# A nanobody against cytochrome c

The starting design was a nanobody modelled against an alphaproteobacterial cytochrome c, with its framework and CDR2 lying along a helical stretch and CDR3 reaching a neighbouring loop.

Target: MLLPAAASGAAADQVDQGQPLYAENCASCHGVKLEGQPDWRRRLDSGRMPAPPHDASGHSWHHSDAALFRLTKQGVAAVVGNGYQSDMPAFAEVLSDDEIRAILDYIKGTWPAKQRQVQAEISRDASALSQ

Starting nanobody: EVQLLESGGGEVQPGGSLRLSCAASGFTPEPVSTSWYRQAPGKQREWVSIIIPGDATAYAESVKGRFTISRDNAKNTLYLQMSSLRAEDTAVYYCARREISKGRRRRRRYTYWGQGTLVTVKP

Predicted structure:
């Protein structure tokens, strides 16, 4: 039994699968079906970009695992730098590294085989350069 | 003191229906994601469904099309309508409420759980 007898009703968390973590943390902007926001290739009136799809119709599969992890953990503004403004926040203080990886594994699992293969090659190439 | 209290479990025949409720008390009134999880004997707890602010929903593949999550914000109550129940749906069902600080807090998210309600689908 993984449910301790806690007096306050709070219990120790288990590592969740990526889908519920995505729904809780990402879906409000990126869509429960990973479809992104309408007209996502055009800037909003604020000058910021709408949340892109995370399915094969977007460009998430063009990024290495390391890049996706950094963007999620540190937020887009911090990764891009130079005063860039973005509505994609940092998740470093909300999600553990394992939870971020679970989310990314869930997203990647929704892609067709071809996109997964391309993204895996990008990740291998990026890993070779950082050695 | 915060509490989540599940009800509505029981025994049903295969193909039957049940509606579970989860009453929340002691929480601040703000929109949050709330979920159902279940744990069958001898198995790890698994996610079943979630409803997020704005009422978008998602479901585990094993229950999609058979279960419907909903909530009544005025009553602070989460529901799970279960239909076409199968033996593999037998489990203790838990509601969960997560507190997440969006990038400003040092603390990680934490989860409040109810005591669970047993659903038994007879073979």

All structures and binding effects here were computed, not measured. Numbering is sequential along each chain, without an antibody scheme.

The binder's Trp47, Ile50 and Ile52 covered the target between Gln19 and Ala27. In CDR3, Arg98 formed salt bridges with target Asp16 and Glu24, and Arg109 with Asp16 and Glu99.

## The helical face and the CDR3 tip

The first variant changed Ser35 to Lys, Ile52 to Val and Tyr112 to His. Ser35 had grazed target Glu24, Ile52 had rested on Ala27, and Tyr112 had no stable partner. It ranked lower than the start. No reliable pose emerged, leaving the cause unclear.

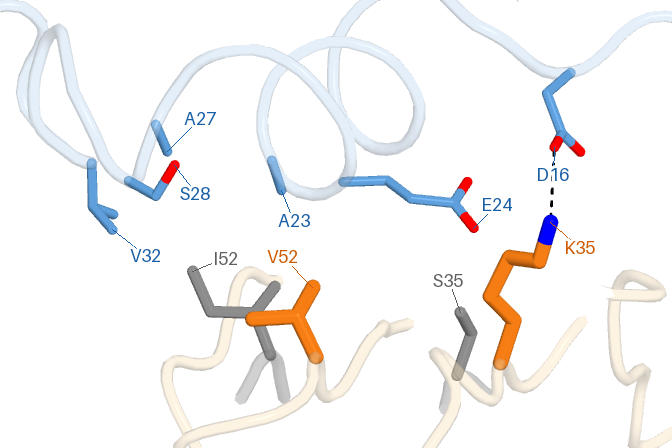
Ile52 to Val and Ser35 to Lys near target Glu24 and Ala27, with old side chains gray, new ones orange and target residues blue. Only one of the repeated predictions is pictured each time, with dashes for its possible hydrogen bonds; the discussion ignores those that don't recur across predictions.

Next came Lys102 to Ile, Arg105 to Gly and Arg107 to Ala. The lysine had made no lasting contact, and both arginines had only brushed target Glu93. This variant scored above the start and became the working design.

The pose shifted: Ile102 met target Pro89, Ala107 lay against Pro89 and Phe91, and Gly105 and Ala107 both made backbone-to-backbone hydrogen bonds with Ala90. Binder Ile52 and Ala56 reached target Val32, Arg109 traded target Glu99 for Asn25, and Arg98 released Asp16. Removing long side chains probably let the two backbones approach, though no single change can be credited.

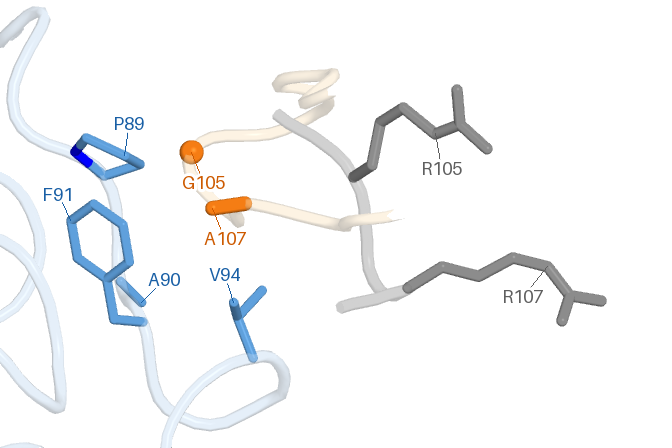
Arg107 to Ala and Arg105 to Gly by target Pro89, Ala90 and Phe91, with the old binder superposed on the new pose.

Ile52 to Phe and Ala107 to Ile enlarged residues touching target Ala27 and Val32, and Pro89 to Phe91, respectively. The pair was predicted to be very damaging. The model could not place the binder confidently, perhaps because one or both sites lacked room.

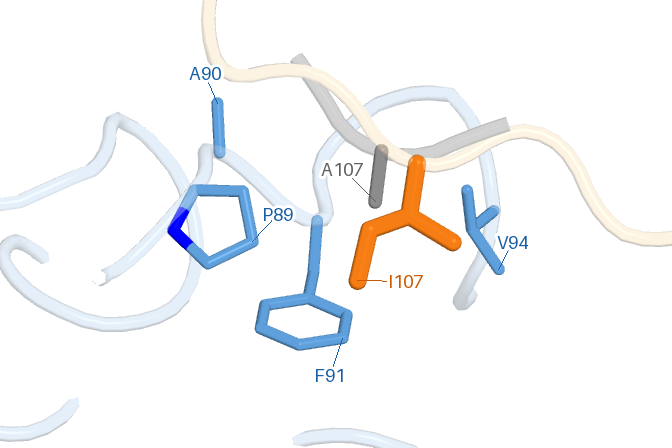
Ala107 to Ile beside target Pro89, Ala90 and Phe91.

## CDR2 and the contact with target Val94

One variant combined Ile50 to Phe, Ile52 to Asn, Thr57 to Tyr and Arg109 to Phe. The isoleucines had covered target Ala23, Glu24, Ala27 and Val32, Thr57 had skimmed Val32, and Arg109 had hydrogen-bonded to Asn25 and the Val94 backbone. It ranked far lower than the working design. Without a dependable pose, the changes could not be disentangled.

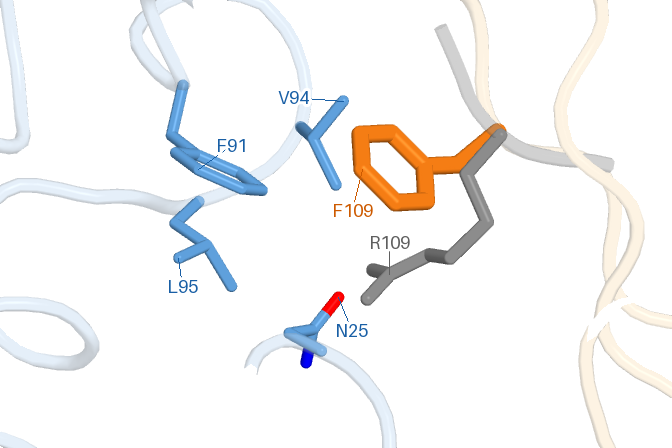
Arg109 to Phe near target Asn25 and Val94, superposed on the earlier pose.

Ala56 to Trp and Arg109 to Leu replaced a small contact with target Val32 and the same arginine. This was predicted to be very harmful. Placement was again uncertain, but leucine cannot make arginine's side-chain hydrogen bonds, and tryptophan may have been too bulky.

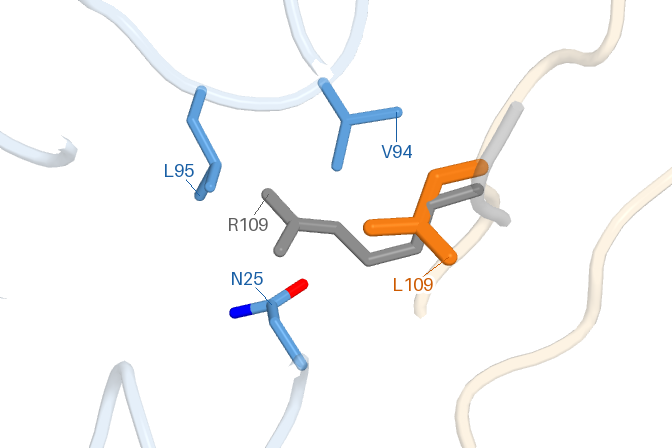
Arg109 to Leu near target Asn25, Val94 and Leu95, superposed on the earlier pose.

## Around target Glu93

The next changes were Gly103 to Arg, Arg106 to Lys and Ala107 to Ile. Gly103 had no regular partner, Arg106 had paired with target Glu93, and Ala107 had bonded to Ala90. The variant scored far below the working design. Arg103 found no partner and Lys106 kept the salt bridge, while Ile107 still touched target Pro89 and Phe91 but lost the Ala90 bond. A branched side chain plausibly held the backbones apart.

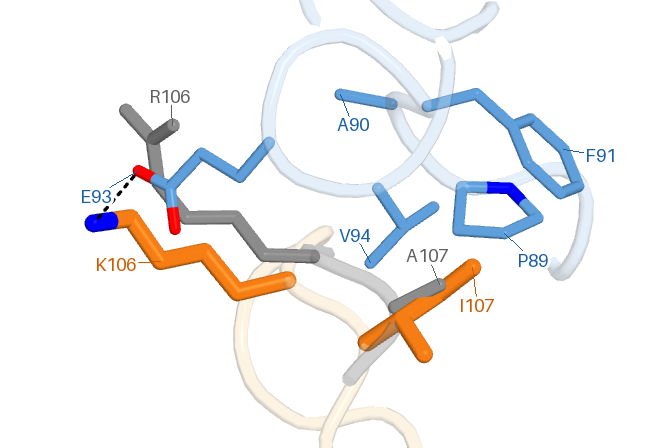
Ala107 to Ile and Arg106 to Lys beside target Ala90, Phe91 and Glu93.

Ser33 to Asn and Arg106 to Ile altered an unengaged CDR1 residue and the partner of target Glu93. The pair was predicted to be helpful and was carried forward. Asn33 hydrogen-bonded to the target Glu24 backbone, and Ile106 lay against Glu93. Asparagine's longer reach may have supplied the gain, although the new packing could also have contributed.

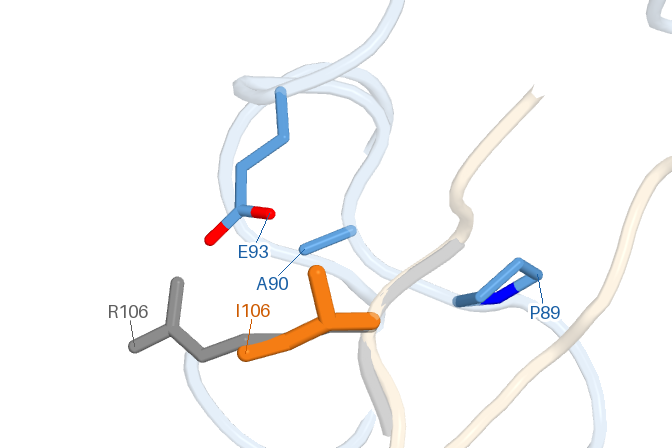
Arg106 to Ile near target Pro89, Ala90 and Glu93.

## Around target Glu24 and Val32

Asn33 to Gly was tried with Tyr59 to Val. Asn33 had held the target Glu24 backbone, and Tyr59 had made a backbone hydrogen bond with Gln19. The variant ranked far lower. The binder shifted and both bonds disappeared, leaving Gly33 without steady contact and Val59 just reaching Gln19. Losing these links may have loosened its seat on the helix.

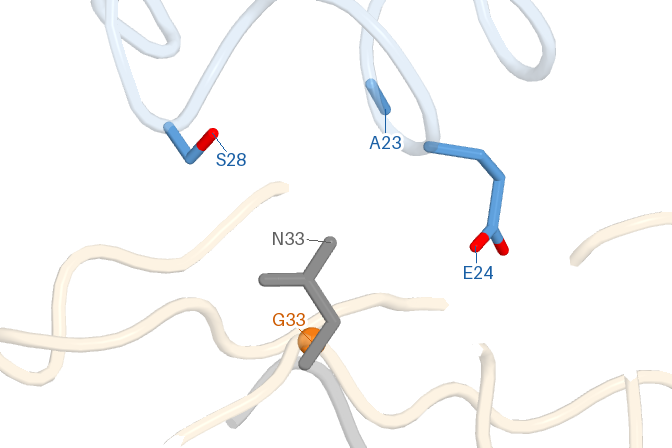
Asn33 to Gly near target Ala23, Glu24 and Ser28.

Another variant carried Ile52 to Val, Ala56 to Gly, Ile100 to Leu and Tyr110 to Lys. Ile52 had touched target Ala27, Ser28 and Val32, and Ala56 had touched Val32. Ile100 had grazed Glu24 and Asn25, while Tyr110 had no stable contact. The set was predicted to be advantageous and became the working design. Val52 retained Ser28 and Val32, Gly56 and Leu100 made only glancing contacts, and Lys110 made no steady one. These contacts do not explain the gain.

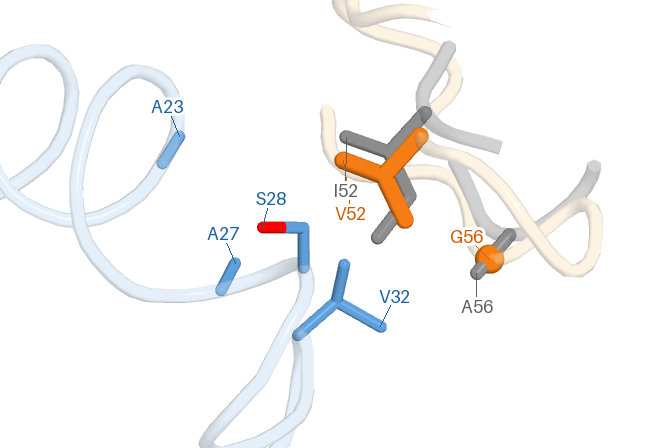
Ile52 to Val and Ala56 to Gly beside target Ala27, Ser28 and Val32.

Asn33 to Leu and Arg98 to His changed the residues holding target Glu24 by its backbone and its carboxylate. The variant scored below the working design. In a shifted pose, Leu33 brushed the helix and His98 touched Glu24 without a salt bridge. Binder Arg109 took up that pairing, but Ser35 lost its hydrogen bond to Glu24, and Trp47 and Val52 lost some packing. Leucine's inability to replace the amide's bond may have mattered.

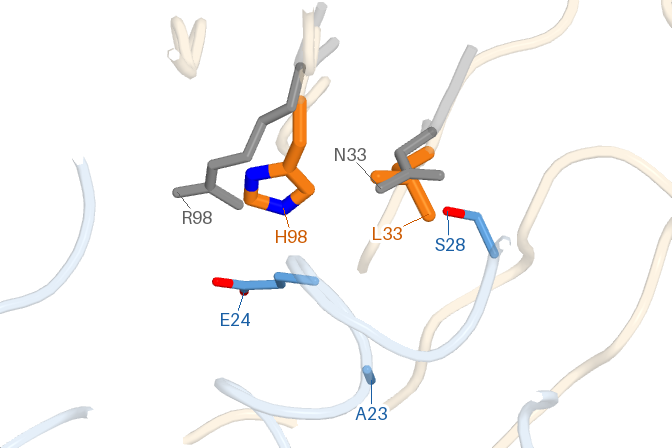
Asn33 to Leu and Arg98 to His around target Ala23, Glu24 and Ser28.

Ile50 to Asn and Arg109 to Phe replaced packing against target Ala23 and Glu24 and hydrogen bonds to Asn25 and Val94. This was predicted to be harmful. Asn50 bonded to the Ala23 backbone, and Phe109 lay against Asn25, Phe91 and Val94. Other helix contacts appeared, but Glu24 lost its bond to binder Ser35 and its salt bridge. The new contacts apparently did not repay those surrendered.

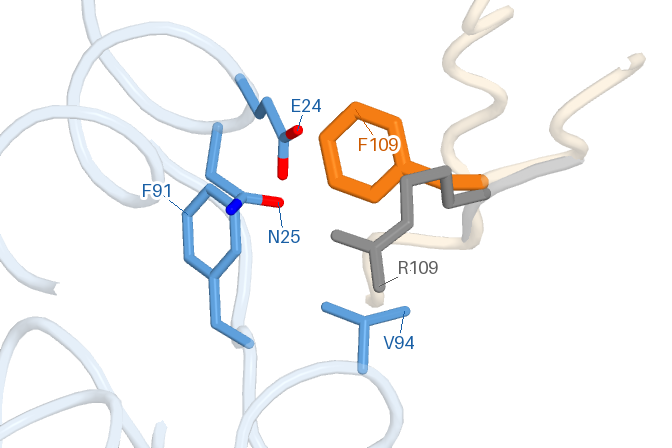
Arg109 to Phe among target Asn25, Phe91 and Val94, with the old binder superposed on the new pose.

Asn33 to Ile came with Arg104 to Gly and Thr111 to Asp. Of the old residues, only Asn33 had a steady partner, target Glu24. The variant ranked lower. Ile33 touched Glu24 without a hydrogen bond, and binder Ser35, Trp47 and Tyr59 lost contacts along the helix, suggesting that the asparagine helped position this whole face.

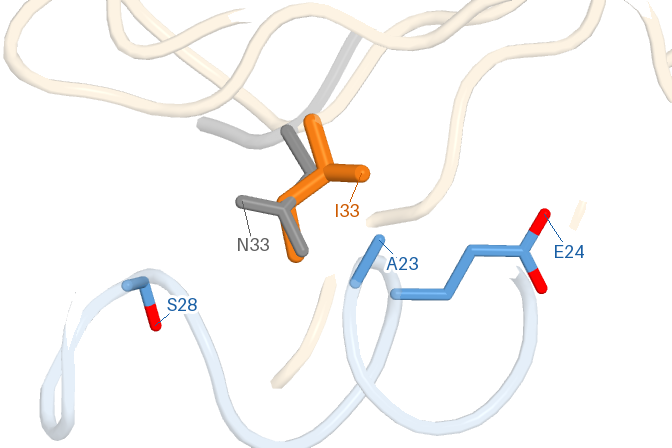
Asn33 to Ile beside target Ala23, Glu24 and Ser28.

## Across the helix and loop

Ser35 to Tyr, Gly56 to His, Ala107 to Ser and Arg108 to Ser spanned both patches. The old residues had, respectively, bonded to target Glu24, skimmed Val32, fitted against Pro89 to Phe91 and paired with Glu93. The combination was predicted to be severely damaging. No trustworthy pose resulted, so crowding at position 35 and loss of the salt bridge remain only candidate explanations.

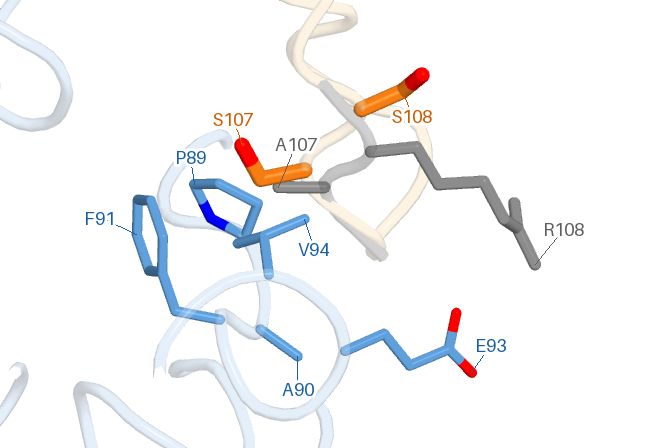
Ala107 to Ser and Arg108 to Ser near target Pro89, Phe91 and Glu93.

Asn33 to Ile was then combined with Arg109 to Lys and Lys110 to Thr. Asn33 had bonded to target Glu24 and Arg109 to Asn25 and Val94, while Lys110 had been unengaged. This scored below the working design. Ile33 and Lys109 touched Glu24 and Val94 without those hydrogen bonds, and Thr110 found no partner. The same helix contacts vanished as in the earlier Ile33 variant, which points toward that shared change.

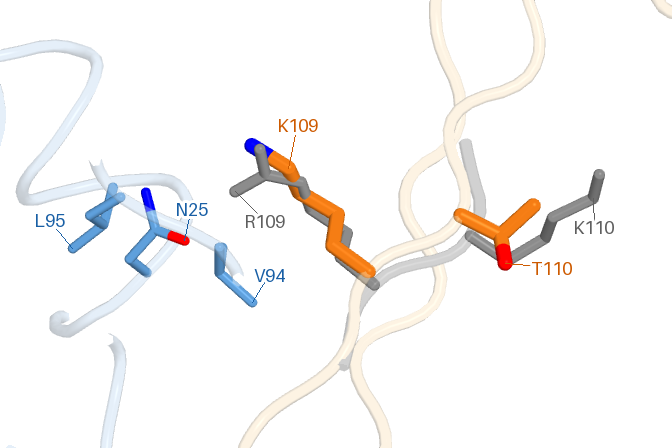
Arg109 to Lys and Lys110 to Thr near target Asn25, Val94 and Leu95.

Ile50 to Lys and Gly105 to Ala altered the cover over target Ala23 and Glu24 and a backbone partner of Ala90. The variant ranked far lower. It had no convincing pose; burying a charge or restricting a glycine turn could each have been responsible.

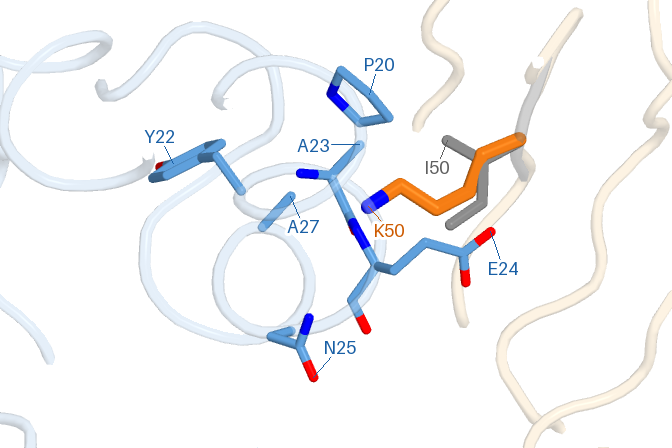
Ile50 to Lys near target Ala23, Glu24 and Ala27, superposed on the earlier pose.

Tyr59 to Leu and Arg98 to Ala changed the residues making the backbone bond with target Gln19 and the salt bridge with Glu24. The pair was predicted to be tolerated, ranking about level with the working design, and was not kept. Leu59 only grazed Gln19, and Ala98 had no stable contact. Both interactions therefore looked dispensable, making Asn33 the likelier source of the earlier losses when it changed alongside these positions.

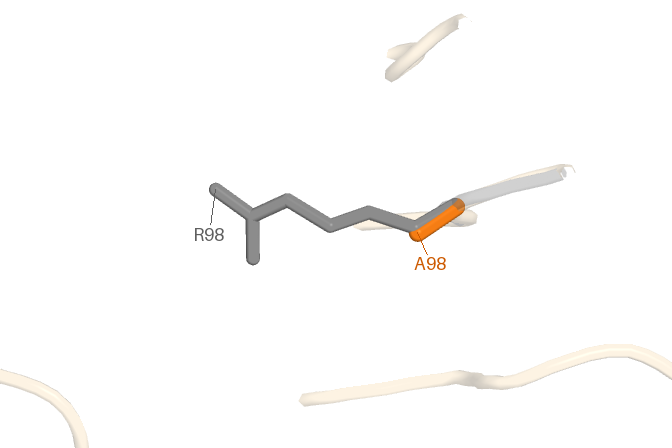
Arg98 to Ala, with the old binder superposed on the new pose.

## What the target wants

The best design ranked far higher than the start, with a moderately confident predicted interface. It carried Asn33, Val52, Gly56, Leu100, Ile102, Gly105, Ile106, Ala107 and Lys110.

Final nanobody: EVQLLESGGGEVQPGGSLRLSCAASGFTPEPVNTSWYRQAPGKQREWVSIIVPGDGTAYAESVKGRFTISRDNAKNTLYLQMSSLRAEDTAVYYCARRELSIGRGIARRKTYWGQGTLVTVKP

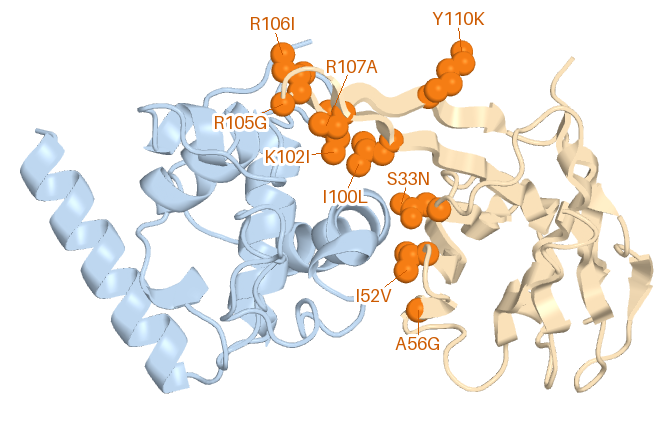
The final complex, with the target pale blue, the binder pale orange and side chains that differ from the start as orange spheres.

The predictions favored a CDR3 lying close against the target loop from Pro89 to Val94. That meant small residues at binder positions 105 and 107 for backbone pairing with target Ala90, nonpolar packing from 102 and 106, and arginine at 109 to link target Asn25 and Val94. On the helix, they favored binder Asn33 and Ser35 as hydrogen-bond partners for target Glu24, with modest aliphatic side chains at 50 and 52. The salt bridges from binder positions 98 and 106 appeared optional.

Because changes always came in groups, these assignments are inferences. The predictions argued against bulk at 35, 56 or 107, polar or aromatic replacements at 50 and 52, and giving up the hydrogen-bonding side chains of Asn33 and Arg109.